Interviewer: The starting design is an antibody Fv against diaminopimelate decarboxylase from Actinomycetes, possibly just one domain of it.

Target: MASMTWDTEFECVIRCYLPSLDMDAPLDPDLVLSAFGLDSIGMVGLIASLEQMYGVVFPDEELVPANFATPRAAWATVTSLIAADRLAG

Starting design: VH: QVQLVQSGAEVKKPGASVKVSCKASGYTFTDYYIEWVRQAPRQGLEWMGEIKPKNGIARLNQKFKDRVTMTRDTSTSTVYMELSSLRSEDTAVYYCARNEPEQGMAYWGQGTLVTVSS VL: DIVMTQTPLSLSVTPGQPASISCRSSQSVLLSNGLKGLYWYLHKPGQPPQLLIYEISKRYSGVPDRFSGSGSGTDFTLKISRVEAEDVGVYYCMQLDPLTTTFGGGTKVEIK

Folding the sequences together gives this model.
């Protein structure tokens, strides 16, 4: 298996919100999610799914399109919140 | 004063399970992650995982993912670490520790010796 | 997986002399939110581990100023300017990552 930037659970969740991405196609870290079917309704769902999966709550200032534009940006946003939560208690 | 008091030493046979408890006092239990760290004889410290008591979400070292369960009981301010399918190499002192904002693991339990022998 | 490599594995130090312990990580300790996830612990026999240094260089409350941490990127050092008898034990670096926590292999410090 090639080295992954994120865990398998993250990849599965992202793919659930990309109806236009072939199941066999790789999830490129810089893939533009909106180009593969992520709309504003889907984005709300994706955010809720990530919050539930990782036990985090995205503050309003993190709910900007840039943070969820690509898998890399979404993962960076998630891991930043996990790290802050682990340190803030 | 923050205290973490662990359950007593255990002797187990290979293939059994052990459940170690860590009772917290002196602070708001739900606000802080609890870490689990072990040390086998003549070995270094090994992080096993952590749990946030507020929501019960655990993050586990992949080495133990299939054998470790972490739970909590907010009514007794107690976290539990259960390790299943025990092997002789699981003989170790098991510690719980509270993760401090920015500072890391500053408050530790006294440790629980688990001995796995046939 | 993060790998933390400590050198040396052991030190024998004449009391009052300096000691230096190196820690190398397989990945940067800088988190995307600006936090620096590198820590130092001392584990004395019969006691739980005790926190010495957090965020690379910050001393925990009550830790003597003879202990100092430094480094950046993947290379870090713990220095003890003048080793005392109570400093005997095994020293561990530790890295916090968003999903995991990883200890180094340890460095045993003894008095000569």
């Amino acid at each position: 298996m090639a080295s992954m930037t994120w865990d398998t659970e993250f990849e599965c969740v992202i793919r659930c919100y990309l109806p236009s991405l072939d199941m066999d196609a790789p999830l490129d870290p810089d893939l533009v999610l909106s180009a593969f079917g992520l709309d504003s309704i889907g984005m709300v769902g994706l955010i809720a799914s990530l919050e539930q999966m990782y036990g985090v709550v995205f503050p309003d200032e993190e709910l900007v399109p840039a943070n969820f534009a690509t898998p890399r940006a979404a993962w960076a946003t998630v891991t930043s919140l996990i790290a802050a939560d682990r340190l803030a208690g | 004063q923050v205290q973490l008091v662990q359950s007593g030493a255990e002797v187990k046979k290979p293939g059994a399970s052990v459940k170690v408890s860590c009772k917290a006092s002196g602070y708001t239990f739900t606000d802080y992650y609890i870490e689990w760290v072990r040390q086998a004889p003549r070995q270094g410290l090994e992080w096993m995982g952590e749990i946030k008591p507020k929501n019960g979400i655990a993050r586990l070292n992949q080495k133990f993912k299939d054998r470790v369960t972490m739970t909590r009981d907010t009514s007794t301010s107690t976290v539990y670490m259960e390790l299943s399918s025990l092997r002789s190499e699981d003989t170790a002192v098991y510690y719980c520790a509270r993760n401090e904002p920015e500072q890391g693991m500053a408050y530790w339990g006294q440790g629980t010796l688990v001995t796995v022998s046939s | 997986d993060i790998v933390m490599t400590q050198t040396p594995l052991s030190l024998s130090v004449t009391p009052g002399q300096p000691a230096s312990i190196s820690c190398r990580s397989s990945q940067s300790v800088l988190l995307s939110n600006g936090l620096k996830g590198l820590y130092w612990y001392l584990h004395k026999p019969g006691q739980p581990p005790q926190l010495l240094i957090y965020e690379i260089s910050k001393r925990y409350s009550g830790v003597p100023d003879r202990f100092s941490g430094s480094g950046s990127g993947t290379d870090f050092t713990l220095k003890i300017s003048r080793v005392e008898a109570e400093d005997v034990g095994v020293y561990y670096c530790m890295q916090l990552d968003p999903l995991t926590t990883t200890f180094g292999g340890g460095t045993k410090v003894e008095i000569k």

How does it sit?

Designer: All structures and binding outcomes here are computed predictions, not measurements. HC and LC mark the antibody's heavy and light chains, numbered sequentially. The Fv gathers around the target's C-terminal helix. Target Arg86 forms a salt bridge with HC Glu50 and hydrogen bonds with LC CDR3. Beside it, target Asp85 pairs with HC Lys52, and target Leu87 lies against LC Leu35 and LC Leu96.

Interviewer: Before I order HC Tyr32 to Asn with HC Lys52 to Asn, does the pair hurt binding?

Designer: No, it's predicted to be essentially neutral. The salt bridge to target Asp85 goes, while HC Tyr33 gains contact with target Gly89, which may compensate. Neither mutation is kept.

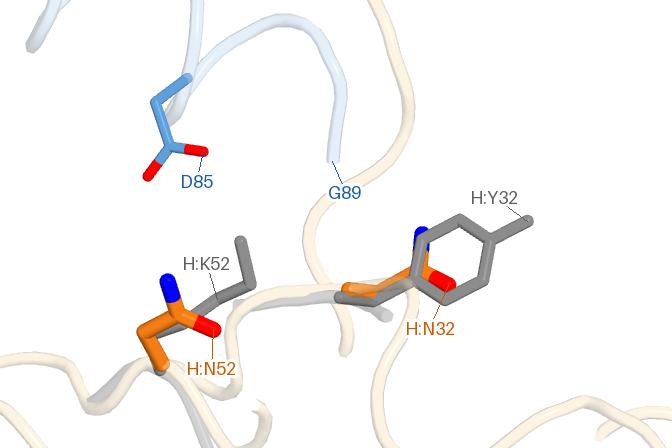
HC Tyr32 to Asn and Lys52 to Asn near target Asp85 and Gly89, with old side chains gray, new ones orange and target residues blue. These views use one predicted model apiece and draw its polar contacts as dashes; the text goes by what most predictions agree on, which may be fewer bonds.

Interviewer: Quick question: does LC Thr100 to Val make it bind better?

Designer: No, predicted binding stays about the same. This CDR3 position bonds to target Arg86 through its backbone, which valine also does. Threonine stays.

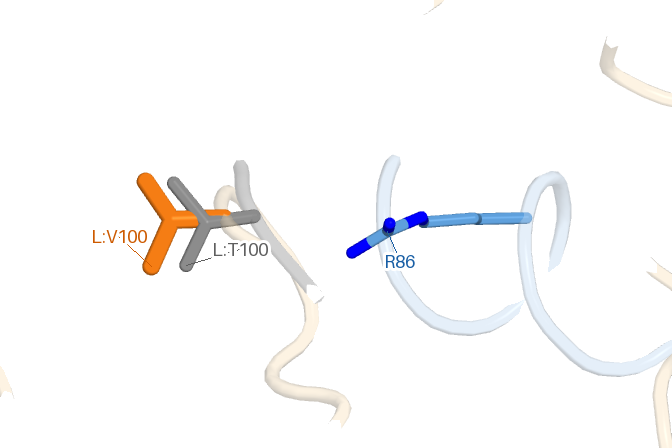
LC Thr100 to Val beside target Arg86.

Interviewer: Does LC Leu35 to Tyr improve recognition?

Designer: Yes, predicted recognition improves greatly. Both side chains rest on target Leu87 from CDR1, but the broad ring may seat the helix better. LC Ser32 gains a hydrogen bond to target Ser80, and HC Tyr33 a backbone bond to target Gly89. This becomes the best design so far.

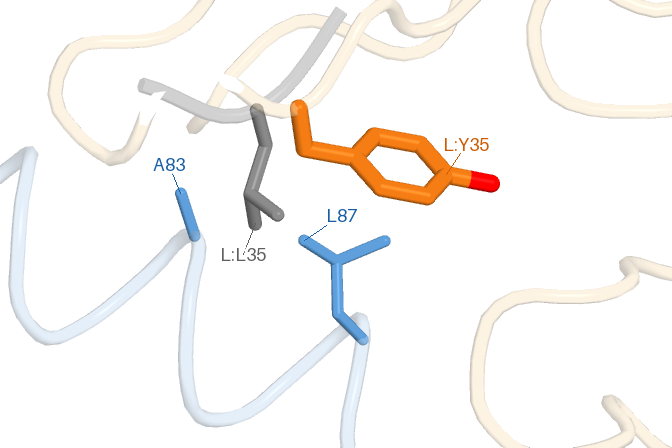
LC Leu35 to Tyr with target Ala83 and Leu87.

Interviewer: Say whether LC Tyr39 to Glu with LC Leu96 to Phe raises binding.

Designer: It doesn't; it lowers predicted binding. Both positions lose touch with target Leu87, though the phenylalanine still meets target Arg86. Uncovering that hydrophobic leucine is a plausible cost, but I can't apportion it between the mutations.

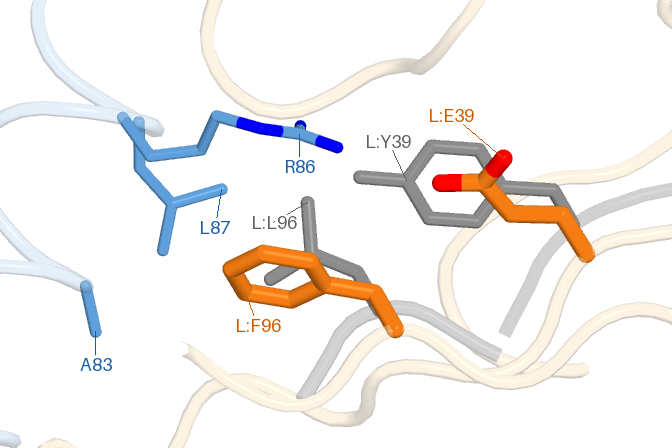
LC Tyr39 to Glu and Leu96 to Phe around target Ala83, Arg86 and Leu87.

Interviewer: Would HC Tyr33 to His hurt binding?

Designer: No, it's computed as roughly neutral. The smaller CDR1 ring still lies against target Asp85 and Gly89 but loses its hydrogen bonds to them. A new salt bridge from HC Arg59 to target Asp85 may offset that. The variant isn't adopted.

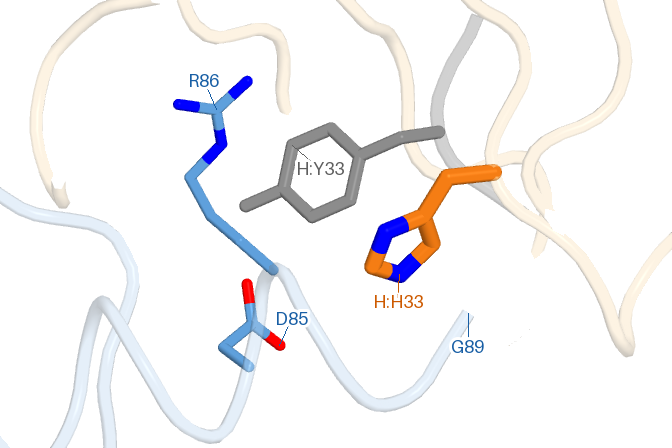
HC Tyr33 to His near target Asp85, Arg86 and Gly89.

Interviewer: Does HC Glu50 to Val make it bind better?

Designer: No, it's predicted to bind worse. Valine removes this CDR2 salt bridge and only grazes target Arg86. HC Glu35 pairs with the arginine instead, apparently an inadequate substitute.

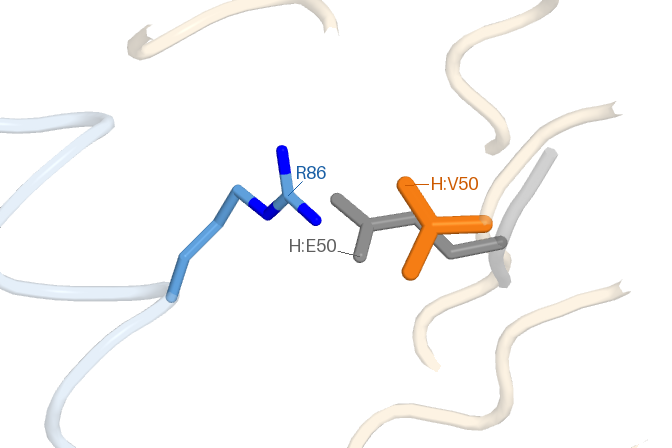
HC Glu50 to Val beside target Arg86.

Interviewer: Do HC Arg59 to Lys and LC Tyr35 to Arg together improve recognition?

Designer: No, predicted recognition worsens sharply. Beforehand, HC Arg59 bonds to the backbone of target Tyr54, and LC Tyr35 covers target Leu87. The variant can't be placed reliably on the target, so there are no new contacts to explain the drop.

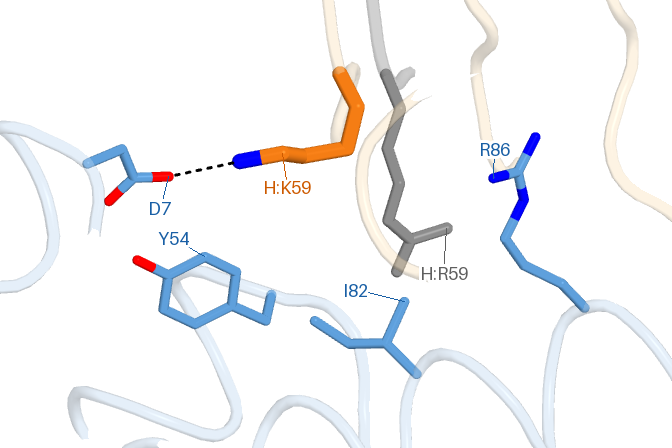
HC Arg59 to Lys with target Asp7, Tyr54, Ile82 and Arg86.

Interviewer: Tell me whether HC Tyr33 to Asp raises binding.

Designer: It doesn't; modelled binding is flat. Aspartate gives up the ring's contacts with target Asp85 and Arg86, which HC Arg59 now engages, and keeps the backbone bond to target Gly89. The ring seems dispensable, but the best design so far is unchanged.

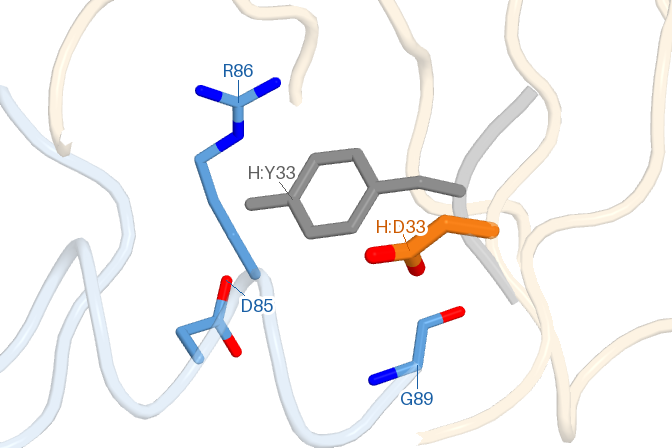
HC Tyr33 to Asp near target Asp85, Arg86 and Gly89.

Interviewer: Before LC Thr101 to Ile goes on the order sheet, does it hurt?

Designer: Yes, predicted binding suffers badly. This CDR3 threonine hydrogen-bonds to target Arg86, whereas isoleucine has no hydroxyl and hardly reaches it. Bonds to target Ser80 and Gly89 also vanish, suggesting a wider loosening.

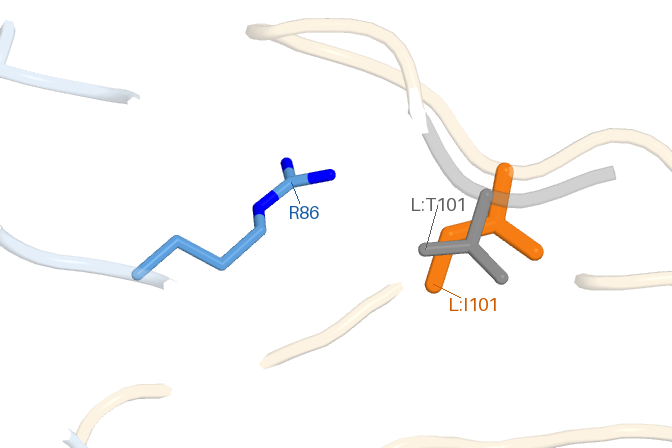
LC Thr101 to Ile beside target Arg86.

Interviewer: Does it bind better with LC Asp97 to Gln and LC Leu99 to Tyr?

Designer: No, it's expected to bind far worse. Glutamine keeps the backbone bond to target Arg86, and tyrosine retains target Trp75 but loses target Ile82. Between them, LC Pro98 loses its bond to the arginine. Neutral variants lose that too, so the contacts explain this only partly.

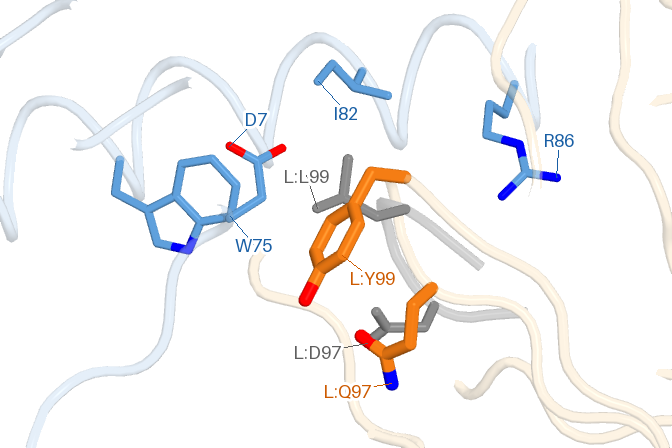
LC Asp97 to Gln and Leu99 to Tyr with target Trp75, Ile82 and Arg86.

Interviewer: Is recognition improved by LC Leu31 to Trp with LC Pro98 to His?

Designer: No, computed recognition is much worse. Tryptophan makes fuller contact with target Ala83 and Leu87, but histidine lacks proline's backbone bond to target Arg86, and bonds to target Ser80 and Gly89 go. Added bulk or a less rigid loop might shift the helix.

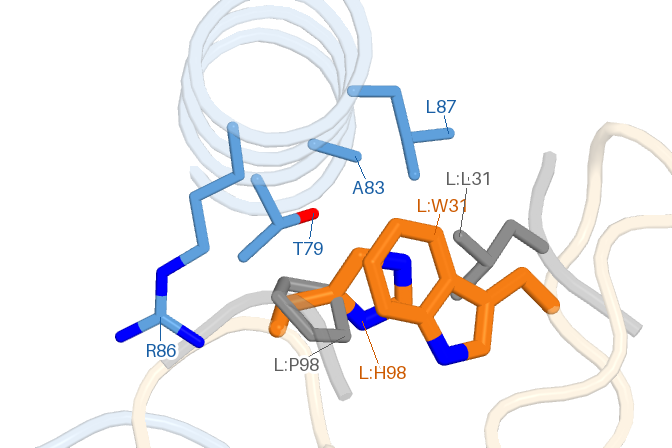
LC Leu31 to Trp and Pro98 to His near target Thr79, Ala83, Arg86 and Leu87.

Interviewer: Say whether HC Tyr33 to His with HC Glu102 to Tyr raises binding.

Designer: It does, in the prediction. HC Tyr102, in CDR3, keeps glutamate's backbone bond to target Leu87 and adds packing against that leucine and target Ala88. Since the histidine is neutral alone, the new tyrosine probably supplies the gain. Both carry forward in the best design so far.

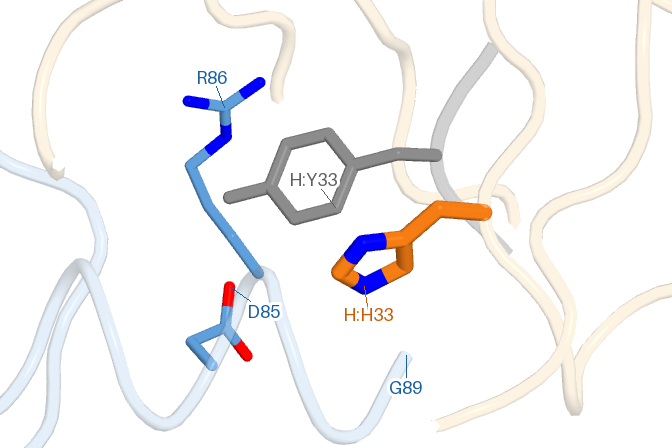
HC Tyr33 to His with target Asp85, Arg86 and Gly89.

Interviewer: Would HC Tyr102 to Arg hurt?

Designer: Yes, predicted binding suffers. The backbone bond survives, but the packing against target Leu87 and Ala88 disappears. This nonpolar patch seems to prefer a ring to either charge.

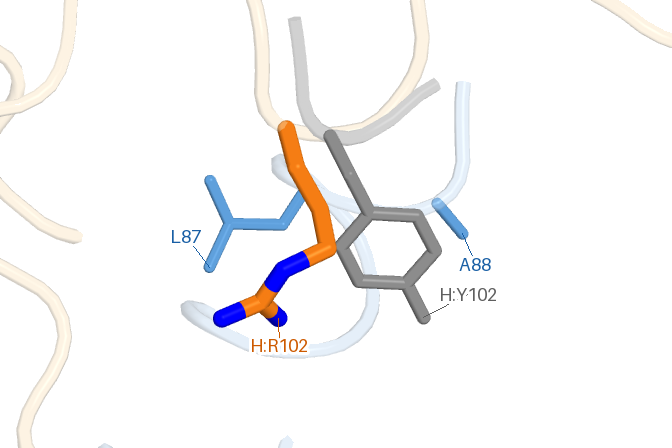
HC Tyr102 to Arg beside target Leu87 and Ala88.

Interviewer: Quick one: does HC Ile57 to Tyr make it bind better?

Designer: Yes, predicted binding goes up. Isoleucine at this CDR2 position meets only target Gly55. Tyrosine also spreads over target Met53 and Tyr54 and hydrogen-bonds to the methionine's backbone, so reach and polarity may both help. This is now the best design so far.

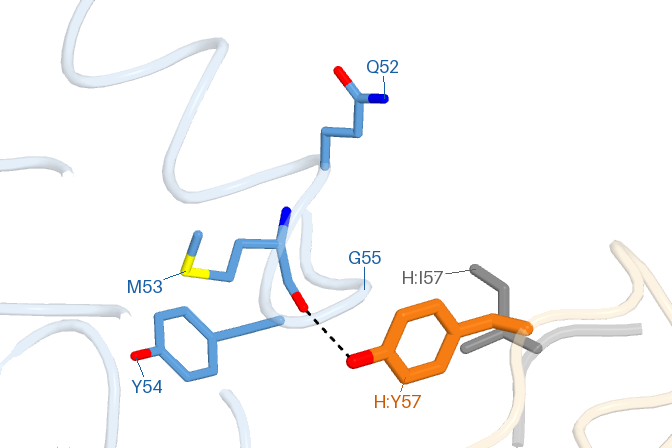
HC Ile57 to Tyr with target Gln52, Met53, Tyr54 and Gly55.

Interviewer: Do LC Ser32 to Thr and LC Thr101 to Trp confer better recognition?

Designer: No, modelled recognition falls steeply. The first position loses its hydrogen bond to target Ser80, the second its bond to target Arg86. Tryptophan does lie against the arginine, but that seemingly can't replace the polar contacts.

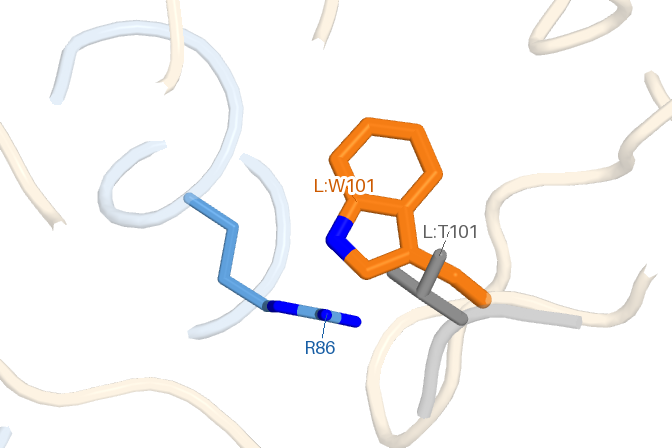
LC Thr101 to Trp beside target Arg86.

Interviewer: Tell me whether HC Tyr57 to Met with HC Tyr102 to Ile raises binding.

Designer: It doesn't; it lowers predicted binding greatly. Methionine touches only target Gly55, and isoleucine keeps just the backbone bond to target Leu87. Hydrophobicity alone apparently doesn't reproduce the two rings' fit.

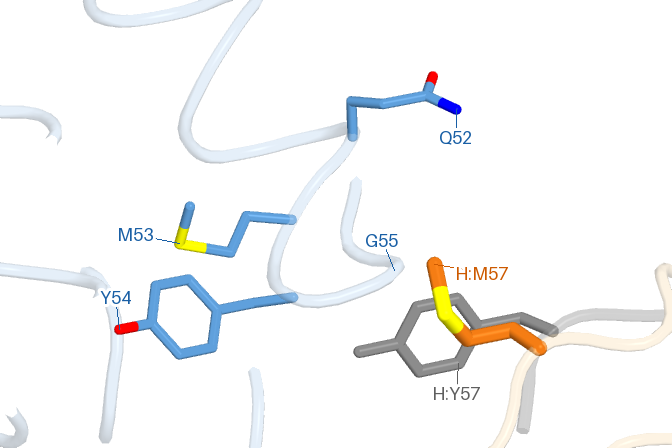
HC Tyr57 to Met near target Gln52, Met53, Tyr54 and Gly55.

Interviewer: If I order LC Thr101 to Ile on the best design so far, does it hurt?

Designer: Yes, predicted binding suffers, though less severely than on the earlier background. The hydrogen bond to target Arg86 is again lost, so threonine stays.

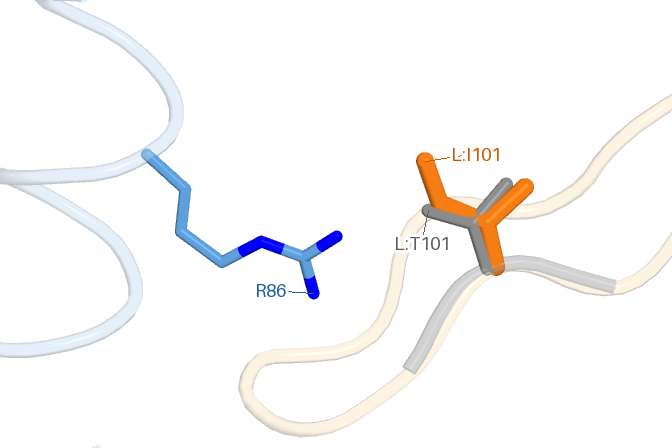
LC Thr101 to Ile with target Arg86.

Interviewer: Which design comes out best overall?

Designer: The one combining LC Leu35 to Tyr, HC Tyr33 to His, HC Glu102 to Tyr and HC Ile57 to Tyr. It's predicted to bind far better than the start, with a confidently modelled interface.

Its sequence: VH: QVQLVQSGAEVKKPGASVKVSCKASGYTFTDYHIEWVRQAPRQGLEWMGEIKPKNGYARLNQKFKDRVTMTRDTSTSTVYMELSSLRSEDTAVYYCARNEPYQGMAYWGQGTLVTVSS VL: DIVMTQTPLSLSVTPGQPASISCRSSQSVLLSNGYKGLYWYLHKPGQPPQLLIYEISKRYSGVPDRFSGSGSGTDFTLKISRVEAEDVGVYYCMQLDPLTTTFGGGTKVEIK

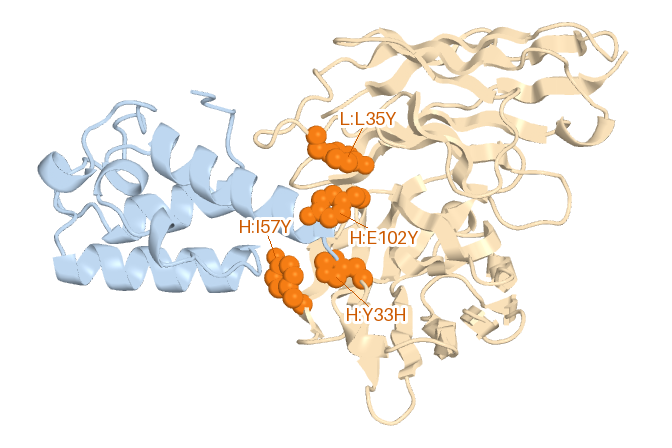
The whole final complex, target pale blue and binder pale orange, with side chains that differ from the start as orange spheres.

Interviewer: So what does this target want from a binder?

Designer: The predictions favor polar partners for target Arg86: an acid at HC 50 and threonine's hydroxyl at LC 101. Around that center they favor tyrosines, at LC 35 against target Leu87, HC 102 against target Leu87 and Ala88, and HC 57 across target Met53 through Gly55. HC 33 and LC 100 tolerate the substitutions tried.

Avoid nonpolar replacements for the arginine's polar partners, and charge at HC 102. Enlarging LC 96 through 99 also looks risky, although that evidence comes only from paired mutations.